Substitutions in a minibinder against a CARD domain-containing protein

The starting design was an 84-residue helical minibinder, set against a CARD domain-containing protein from Percomorphaceae. All structures and outcomes described here were computed, not measured.

Target sequence: MDTNLYTGSKHFVDKHRVQLIQRVSNVAPILDDLLGNDVISQESYHSIMALPTSQDKMRTLYSHLNTERCNDIFYKILLKNEKHLIDEFSAK

Starting design: LLQLAIPTVAELQASYVVLARRPGLSEESRRRIREMQARLAEINRLLREAASGGATPAEQKELAKRAFRLAGDARMIYGEIQSQ

Computed backbone of the complex, before any changes:
């Protein structure tokens, strides 16, 4: 089964960046999973957790998604944690 | 990474004690809480064993990563139950 959402030029998490930043409020479990999958460092985990708003946390975590593999992992985490948003954004 | 995982799990264990005392919990929510408490207790035991010796740095790292993935699930479930 292909784990990539896109076969085109733009990954799902990049395509929907603005809406994901605005609508994801519970960022802590996402950061736990990103740390548990080696996407972010312990230093980054601490610094992002300390930010005052979910929007700041989301914007900052995006700066750490430097590869397609990191984007794939982030998408899978969102599919687990924010399935309703993923379903909404995937409706054609 | 192990040294961060231990207090992270401990904090979640404490949070789940508080969550379990909430009035009006459904039976399904009580079941989910008990299941997560058991998983948090098991990973805590493994983390402490690894920290006390015998585990290689690679083994410690993999255990810590597993603990953080469980922490993600624990926080997600906590939020779902708290919002009910």
């Amino acid at each position: 089964m292909d784990t990539n959402l896109y076969t085109g030029s733009k990954h799902f998490v990049d395509k929907h960046r603005v809406q994901l930043i605005q609508r994801v409020s519970n960022v802590a479990p996402i950061l736990d999973d990103l740390l548990g999958n080696d996407v972010i460092s312990q230093e980054s985990y601490h610094s992002i957790m300390a930010l005052p708003t979910s929007q700041d946390k989301m914007r900052t975590l995006y700066s750490h998604l430097n590869t397609e593999r990191c984007n794939d992992i982030f998408y899978k985490i969102l599919l687990k944690n924010e399935k309703h948003l993923i379903d909404e954004f995937s409706a054609k | 990474l192990l040294q961060l995982a231990i207090p992270t799990v401990a904090e979640l264990q404490a949070s789940y004690v508080v969550l379990a005392r909430r009035p009006g919990l459904s039976e399904e929510s009580r079941r989910r809480i008990r299941e997560m408490q058991a998983r948090l207790a098991e990973i805590n035991r493994l983390l402490r064993e690894a920290a006390s010796g015998g585990a290689t740095p690679a083994e410690q790292k993999e255990l810590a990563k597993r603990a953080f993935r469980l922490a993600g699930d624990a926080r997600m479930i906590y939020g779902e139950i708290q919002s009910q």

The binder sat on the target mainly through helix 3. Binder K65 formed a salt bridge with target D38, binder R75 with target D32, and binder D73 with target K80, although D73 also lay near the like charge of target D33. Along the same helix, F68, R69, A71 and M76 rested on the target surface, while L1 and L4 added nonpolar contacts from the binder's N-terminal end. Below, residues belong to the binder unless marked as the target's.

1. K65E reversed the charge of a helix 3 lysine that lay against target G36 and paired with target D38. The mutant ranked far lower than the starting design, which remained the running best. It could not be placed reliably on the target, so its contacts were unknown. Probably an attraction to target D38 had become a repulsion.

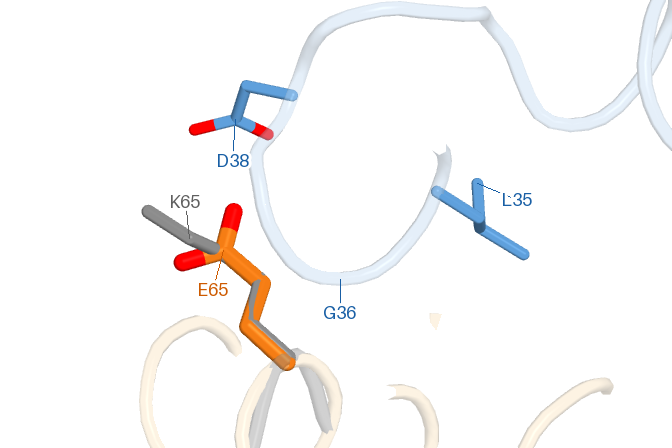
K65E overlaid on the earlier pose near target L35, G36 and D38, with the old side chain gray, the new one orange and target residues blue. Throughout, dashed lines are the polar contacts of just the one model drawn; the text counts only contacts that most of the models share.

2. K65E/R69A/R75M replaced three basic residues on helix 3. K65 and R75 had paired with target D38 and D32, and R69 had hydrogen-bonded to the backbone of target G36. This mutant was predicted to bind far more weakly and was dropped. Its binding geometry was uncertain, but removing so much positive charge plausibly made a poor match for an acidic surface.

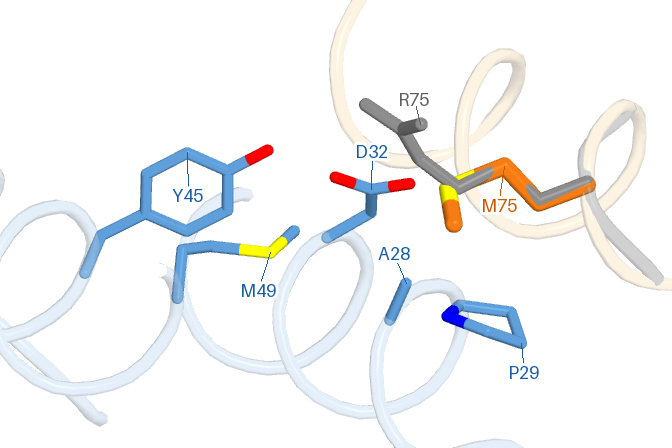
R75M overlaid on the earlier pose near target A28, P29, D32 and Y45.

3. L1I/K65F/R69M altered the terminal leucine, which touched target L35, and put hydrophobic residues in place of the two basic ones beside target G36. By the score it was far inferior to the start, and no dependable pose emerged. Phenylalanine and methionine could supply neither the salt bridge nor an arginine-like hydrogen bond, which may explain the loss.

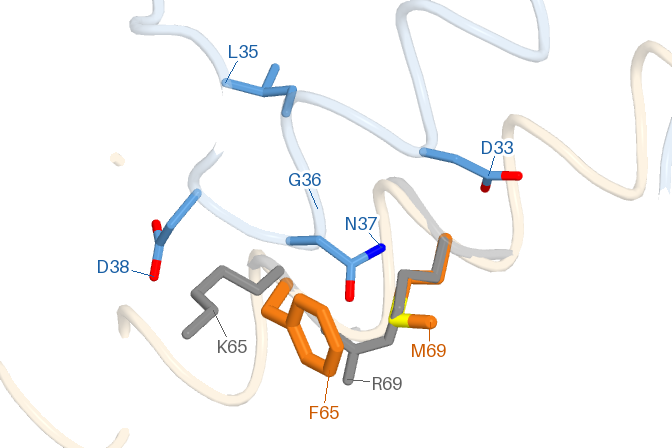
R69M and K65F overlaid on the earlier pose near target G36, N37 and D38.

4. K65R/F68I/R69K swapped the lysine and arginine beside target G36 and replaced the aromatic ring lying on target L35 and Y45. The mutant was expected to be a much weaker binder than the start, and its placement was unresolved. Since charge was conserved, side-chain shape or hydrogen-bond geometry probably mattered at one or more of these positions.

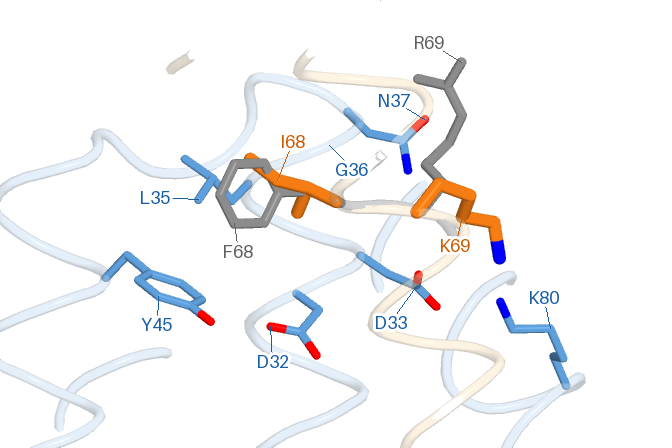
F68I and R69K overlaid on the earlier pose near target L35, G36 and Y45.

5. L1I/K65E/D73S/R75E changed the leucine next to target L35 and the salt-bridge partners of target D38, K80 and D32. It ranked far below the start, with no trustworthy pose. In the original arrangement both new glutamates would have faced aspartates, so repulsion was a likely cause. Any benefit of removing the negative charge near target D33 could not be separated out.

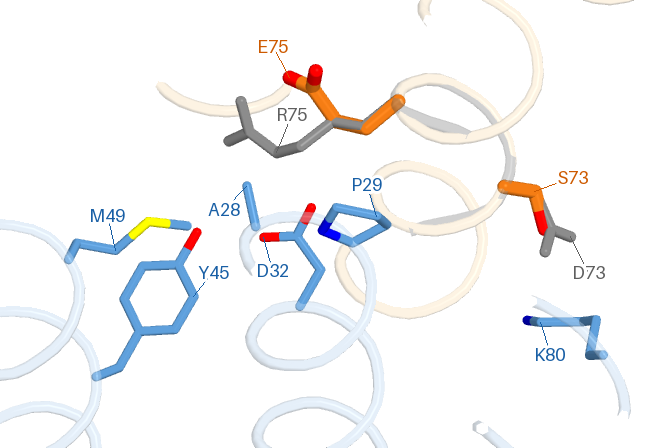
R75E and D73S overlaid on the earlier pose near target P29, D32 and K80.

6. L1I/F68I/M76R changed three nonpolar contacts: L1 on target L35, F68 on target L35 and Y45, and M76 on target K80 and N81. Predicted binding was weaker, and the start stayed the running best. The new contacts could not be determined. Losing the broad ring at position 68 may have hurt, but no single substitution could be blamed.

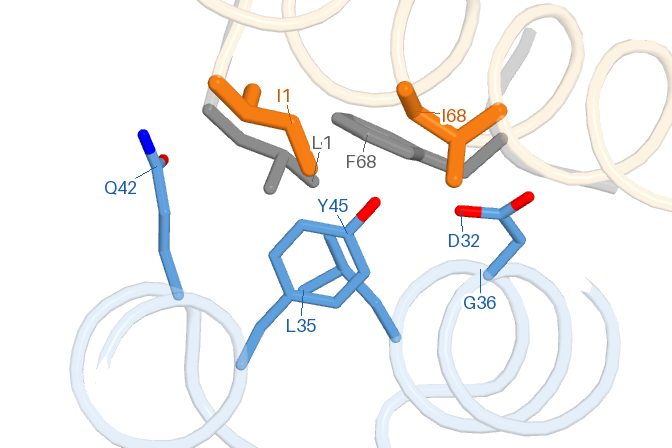
F68I and L1I near target L35, Q42 and Y45.

7. A64S/A74F/M76R/Y78L changed four residues of helix 3, of which only M76, beside target K80 and N81, had kept steady contact. The mutant was inferior by the score and was set aside. Its pose was uncertain, and the contacts offered no explanation.

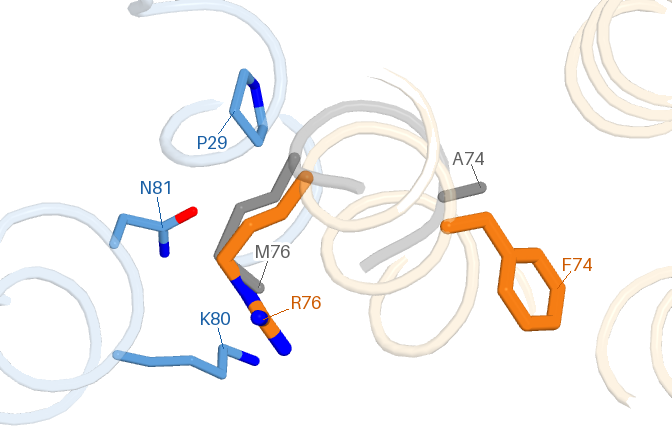
M76R and A74F near target P29, K80 and N81.

8. A71I enlarged a small helix 3 residue that rested against target D32. The mutant ranked far higher and became the running best. I71 still lay against target D32, while R75 stopped packing on that aspartate, kept its salt bridge to it and gained a hydrogen bond to target Y45. The branched side chain probably filled space that alanine had left open and nudged the arginine, one helical turn away, into a more favorable position.

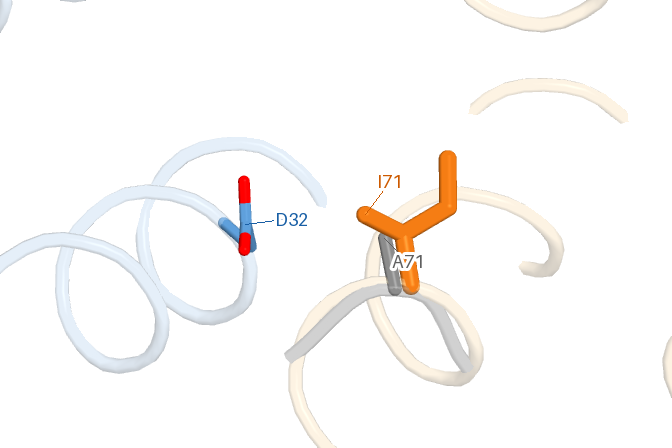
A71I beside target D32.

9. L4Q/R69Y/R75K/M76H was made on the A71I design. L4 had touched target Q42, Y45 and H46, R69 had bonded to target G36, R75 had linked target D32 and Y45, and M76 had met target P29, K80 and N81. The mutant was predicted to bind much more weakly and was discarded. No reliable arrangement was found. Among several possible causes, lysine may have been unable to hold two partners as arginine's broad guanidinium group had.

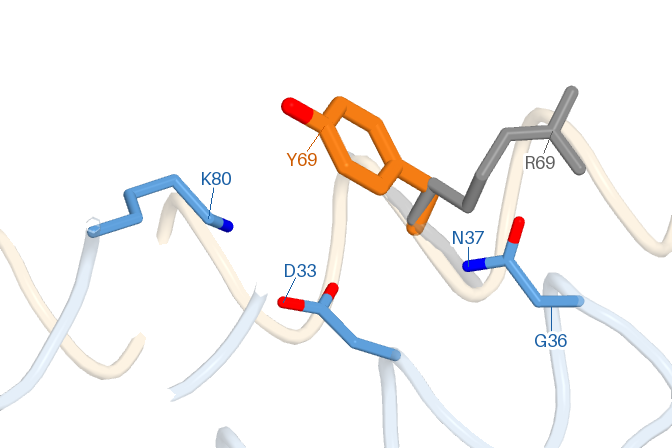
R69Y overlaid on the earlier pose near target D33, G36 and N37.

10. V17D/K61R/M76R changed a helix 1 valine with no lasting target contact, a helix 3 lysine that grazed target D38, and the methionine on target P29, K80 and N81. The mutant was superior by the score, and all three substitutions joined A71I in the running best. R76 lay against target K80 and N81, whereas D17 and R61 made no steady contact. Arginine may have suited the generally acidic surroundings, but M76R had also appeared in two lower-ranking mutants and could not take the credit alone.

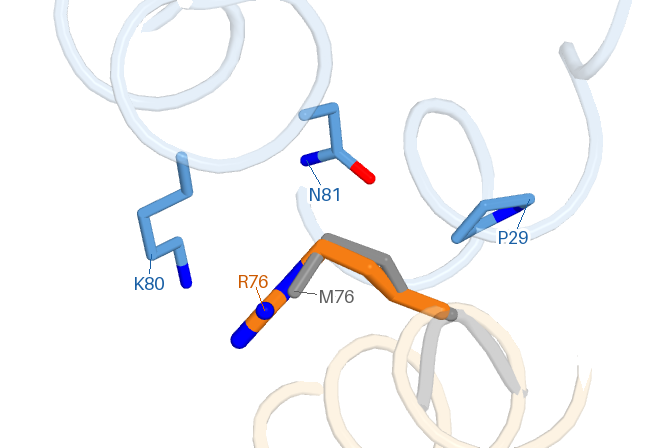
M76R near target P29, K80 and N81.

11. V9A/R22S/Q37R/A74G changed residues in helix 1, a loop, helix 2 and helix 3, respectively, none in regular contact with the target. Expected to be a stronger binder, this mutant became the running best with all four substitutions. The new residues made no steady contact either, so direct interactions did not explain the gain. A small adjustment of the binder's own fold was one possibility.

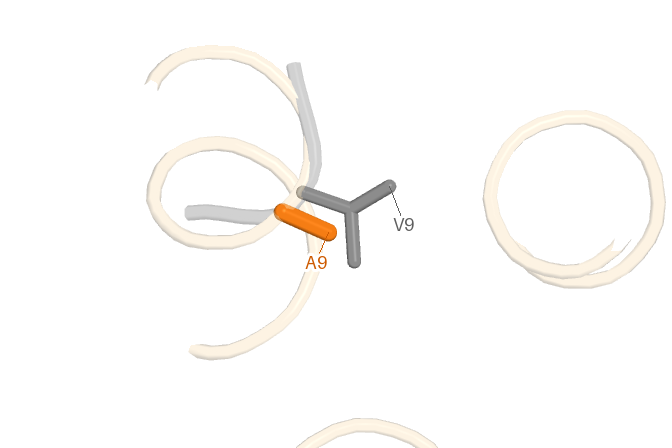
V9A, with no target residue near enough to be drawn.

12. L1M/R69Q/R75E/E80Q changed three interface residues along with E80, which had no steady partner. By now L1 touched target L35 and Q42 and made a backbone hydrogen bond to the latter, while R69 still engaged target G36 and R75 target D32 and Y45. The mutant ranked far lower and was not kept. Its contacts were unresolved, but a glutamate facing target D32 was a likely liability.

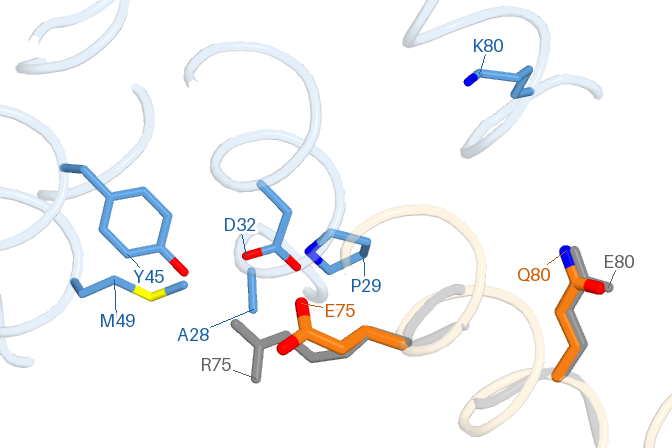
R75E and E80Q overlaid on the earlier pose near target D32, Y45 and K80.

13. L1I/R69I/G72P/R75E altered the same three interface residues and a helix 3 glycine that lightly brushed target P29, D32 and D33. Predicted binding was far weaker, leaving the running best unchanged. The mutant had no well-defined pose. Besides the charge reversal at position 75, proline may have distorted the main binding helix, since it lacks the backbone NH needed for helical hydrogen bonding.

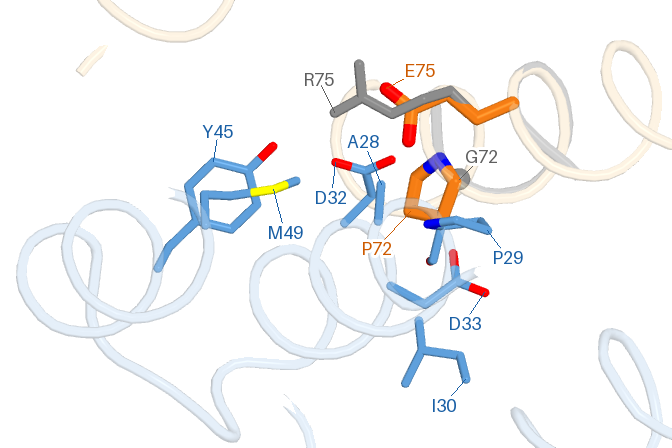
R75E and G72P overlaid on the earlier pose near target P29, D32, D33 and Y45.

14. L1R/L4H/R69H replaced the two leucines that together covered target L35, Q42, Y45 and H46, as well as the arginine bonded to target G36. The mutant was far inferior by the score and was dropped. It could not be positioned with confidence. The more polar residues probably covered the leucines' patch poorly, and H69 may have been too short to reach the target backbone.

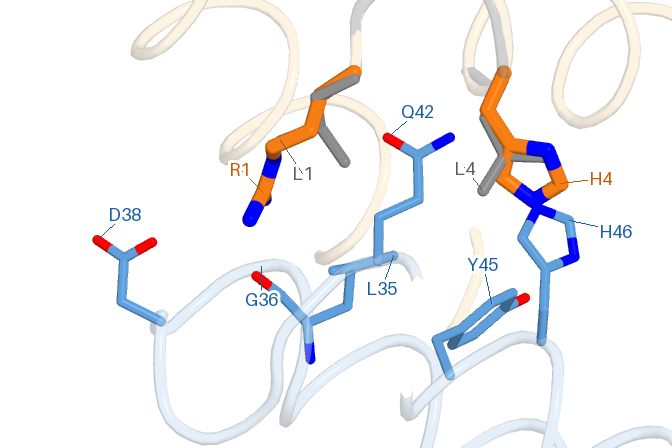
L4H and L1R overlaid on the earlier pose near target L35, Q42, Y45 and H46.

15. R76I replaced only the arginine, which in the running best lay against target P29, K80 and N81. The mutant was expected to be a far weaker binder, so R76 stayed. No dependable contacts could be assigned. Because methionine had also sat on this patch, the position probably called for a long, flexible side chain, whose reach the short, branched isoleucine lacked.

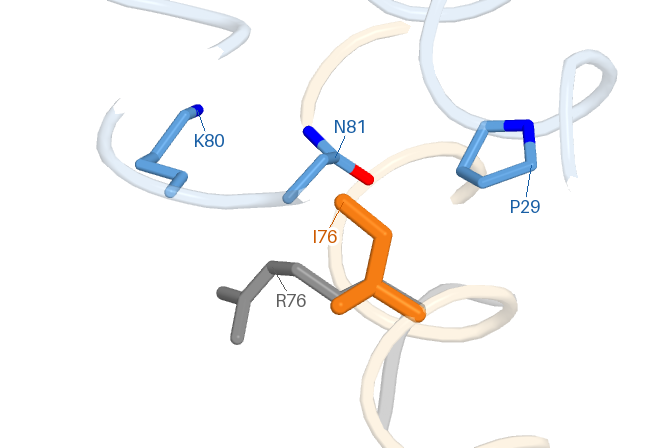
R76I overlaid on the earlier pose near target P29, K80 and N81.

16. I71M exchanged the branched side chain resting on target D32 for an unbranched one of similar volume. It ranked far lower, and I71 was retained. M71 made only glancing contact with target D32. Taken with the earlier alanine, this suggested that the site favored compact bulk close to the helix backbone, and that hydrophobicity alone was not enough.

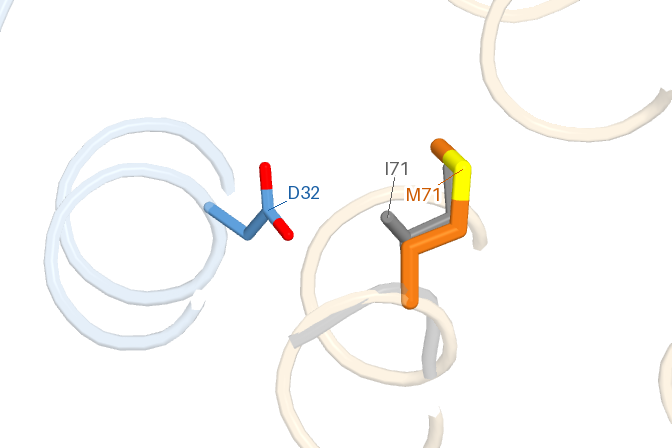
I71M beside target D32.

17. L4I moved the branch point of the helix 1 side chain that touched target Q42, Y45 and H46. The mutant ranked about level with the running best, which kept L4. I4 still met target Q42 and H46 but no longer target Y45, suggesting that this particular contact contributed little.

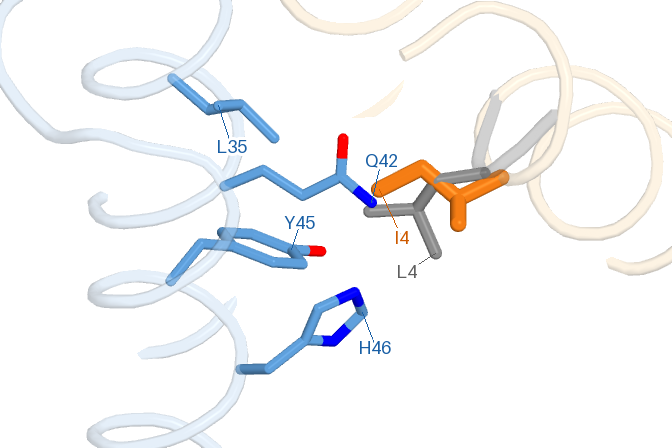
L4I near target Q42, Y45 and H46.

The best design overall was mutant 11, which carried V9A/V17D/R22S/Q37R/K61R/A71I/A74G/M76R and ranked far higher than the start. Its interface was predicted with confidence and included a salt bridge from R61 to target D38, which had not been evident when K61R first entered.

Final design: LLQLAIPTAAELQASYDVLARSPGLSEESRRRIREMRARLAEINRLLREAASGGATPAEQRELAKRAFRLIGDGRRIYGEIQSQ

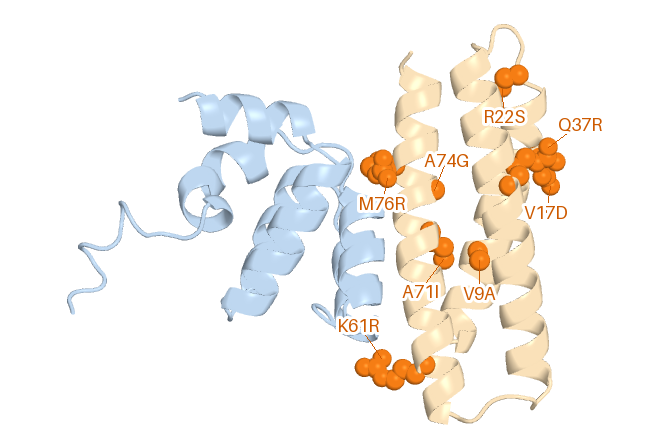
The whole final complex, with the target pale blue, the binder pale orange and side chains that differ from the start as orange spheres.

The predictions favored a binder whose helix 3 presented basic side chains to the target's acidic face: K65 and R61 toward target D38, R69 toward the backbone of target G36, and R75 between target D32 and Y45. Of these, only K65 was changed alone, so the case for the others rested on their contacts and on combined substitutions. Shape counted as well. Position 71 did best with compact, branched isoleucine against target D32, whereas position 76 favored a long side chain, arginine in the final design, across target P29, K80 and N81.

Nonpolar L1, L4 and F68 covered the patch around target L35, Q42, Y45 and H46, with isoleucine tolerated at position 4, and D73 kept its pairing with target K80. The predictions most directly disfavored glutamate at 65, methionine at 71 and isoleucine at 76. On the less specific evidence of combined substitutions, they also argued against an acidic residue at 75, loss of R69 or the F68 ring, polar replacements for the N-terminal leucines, and proline within helix 3.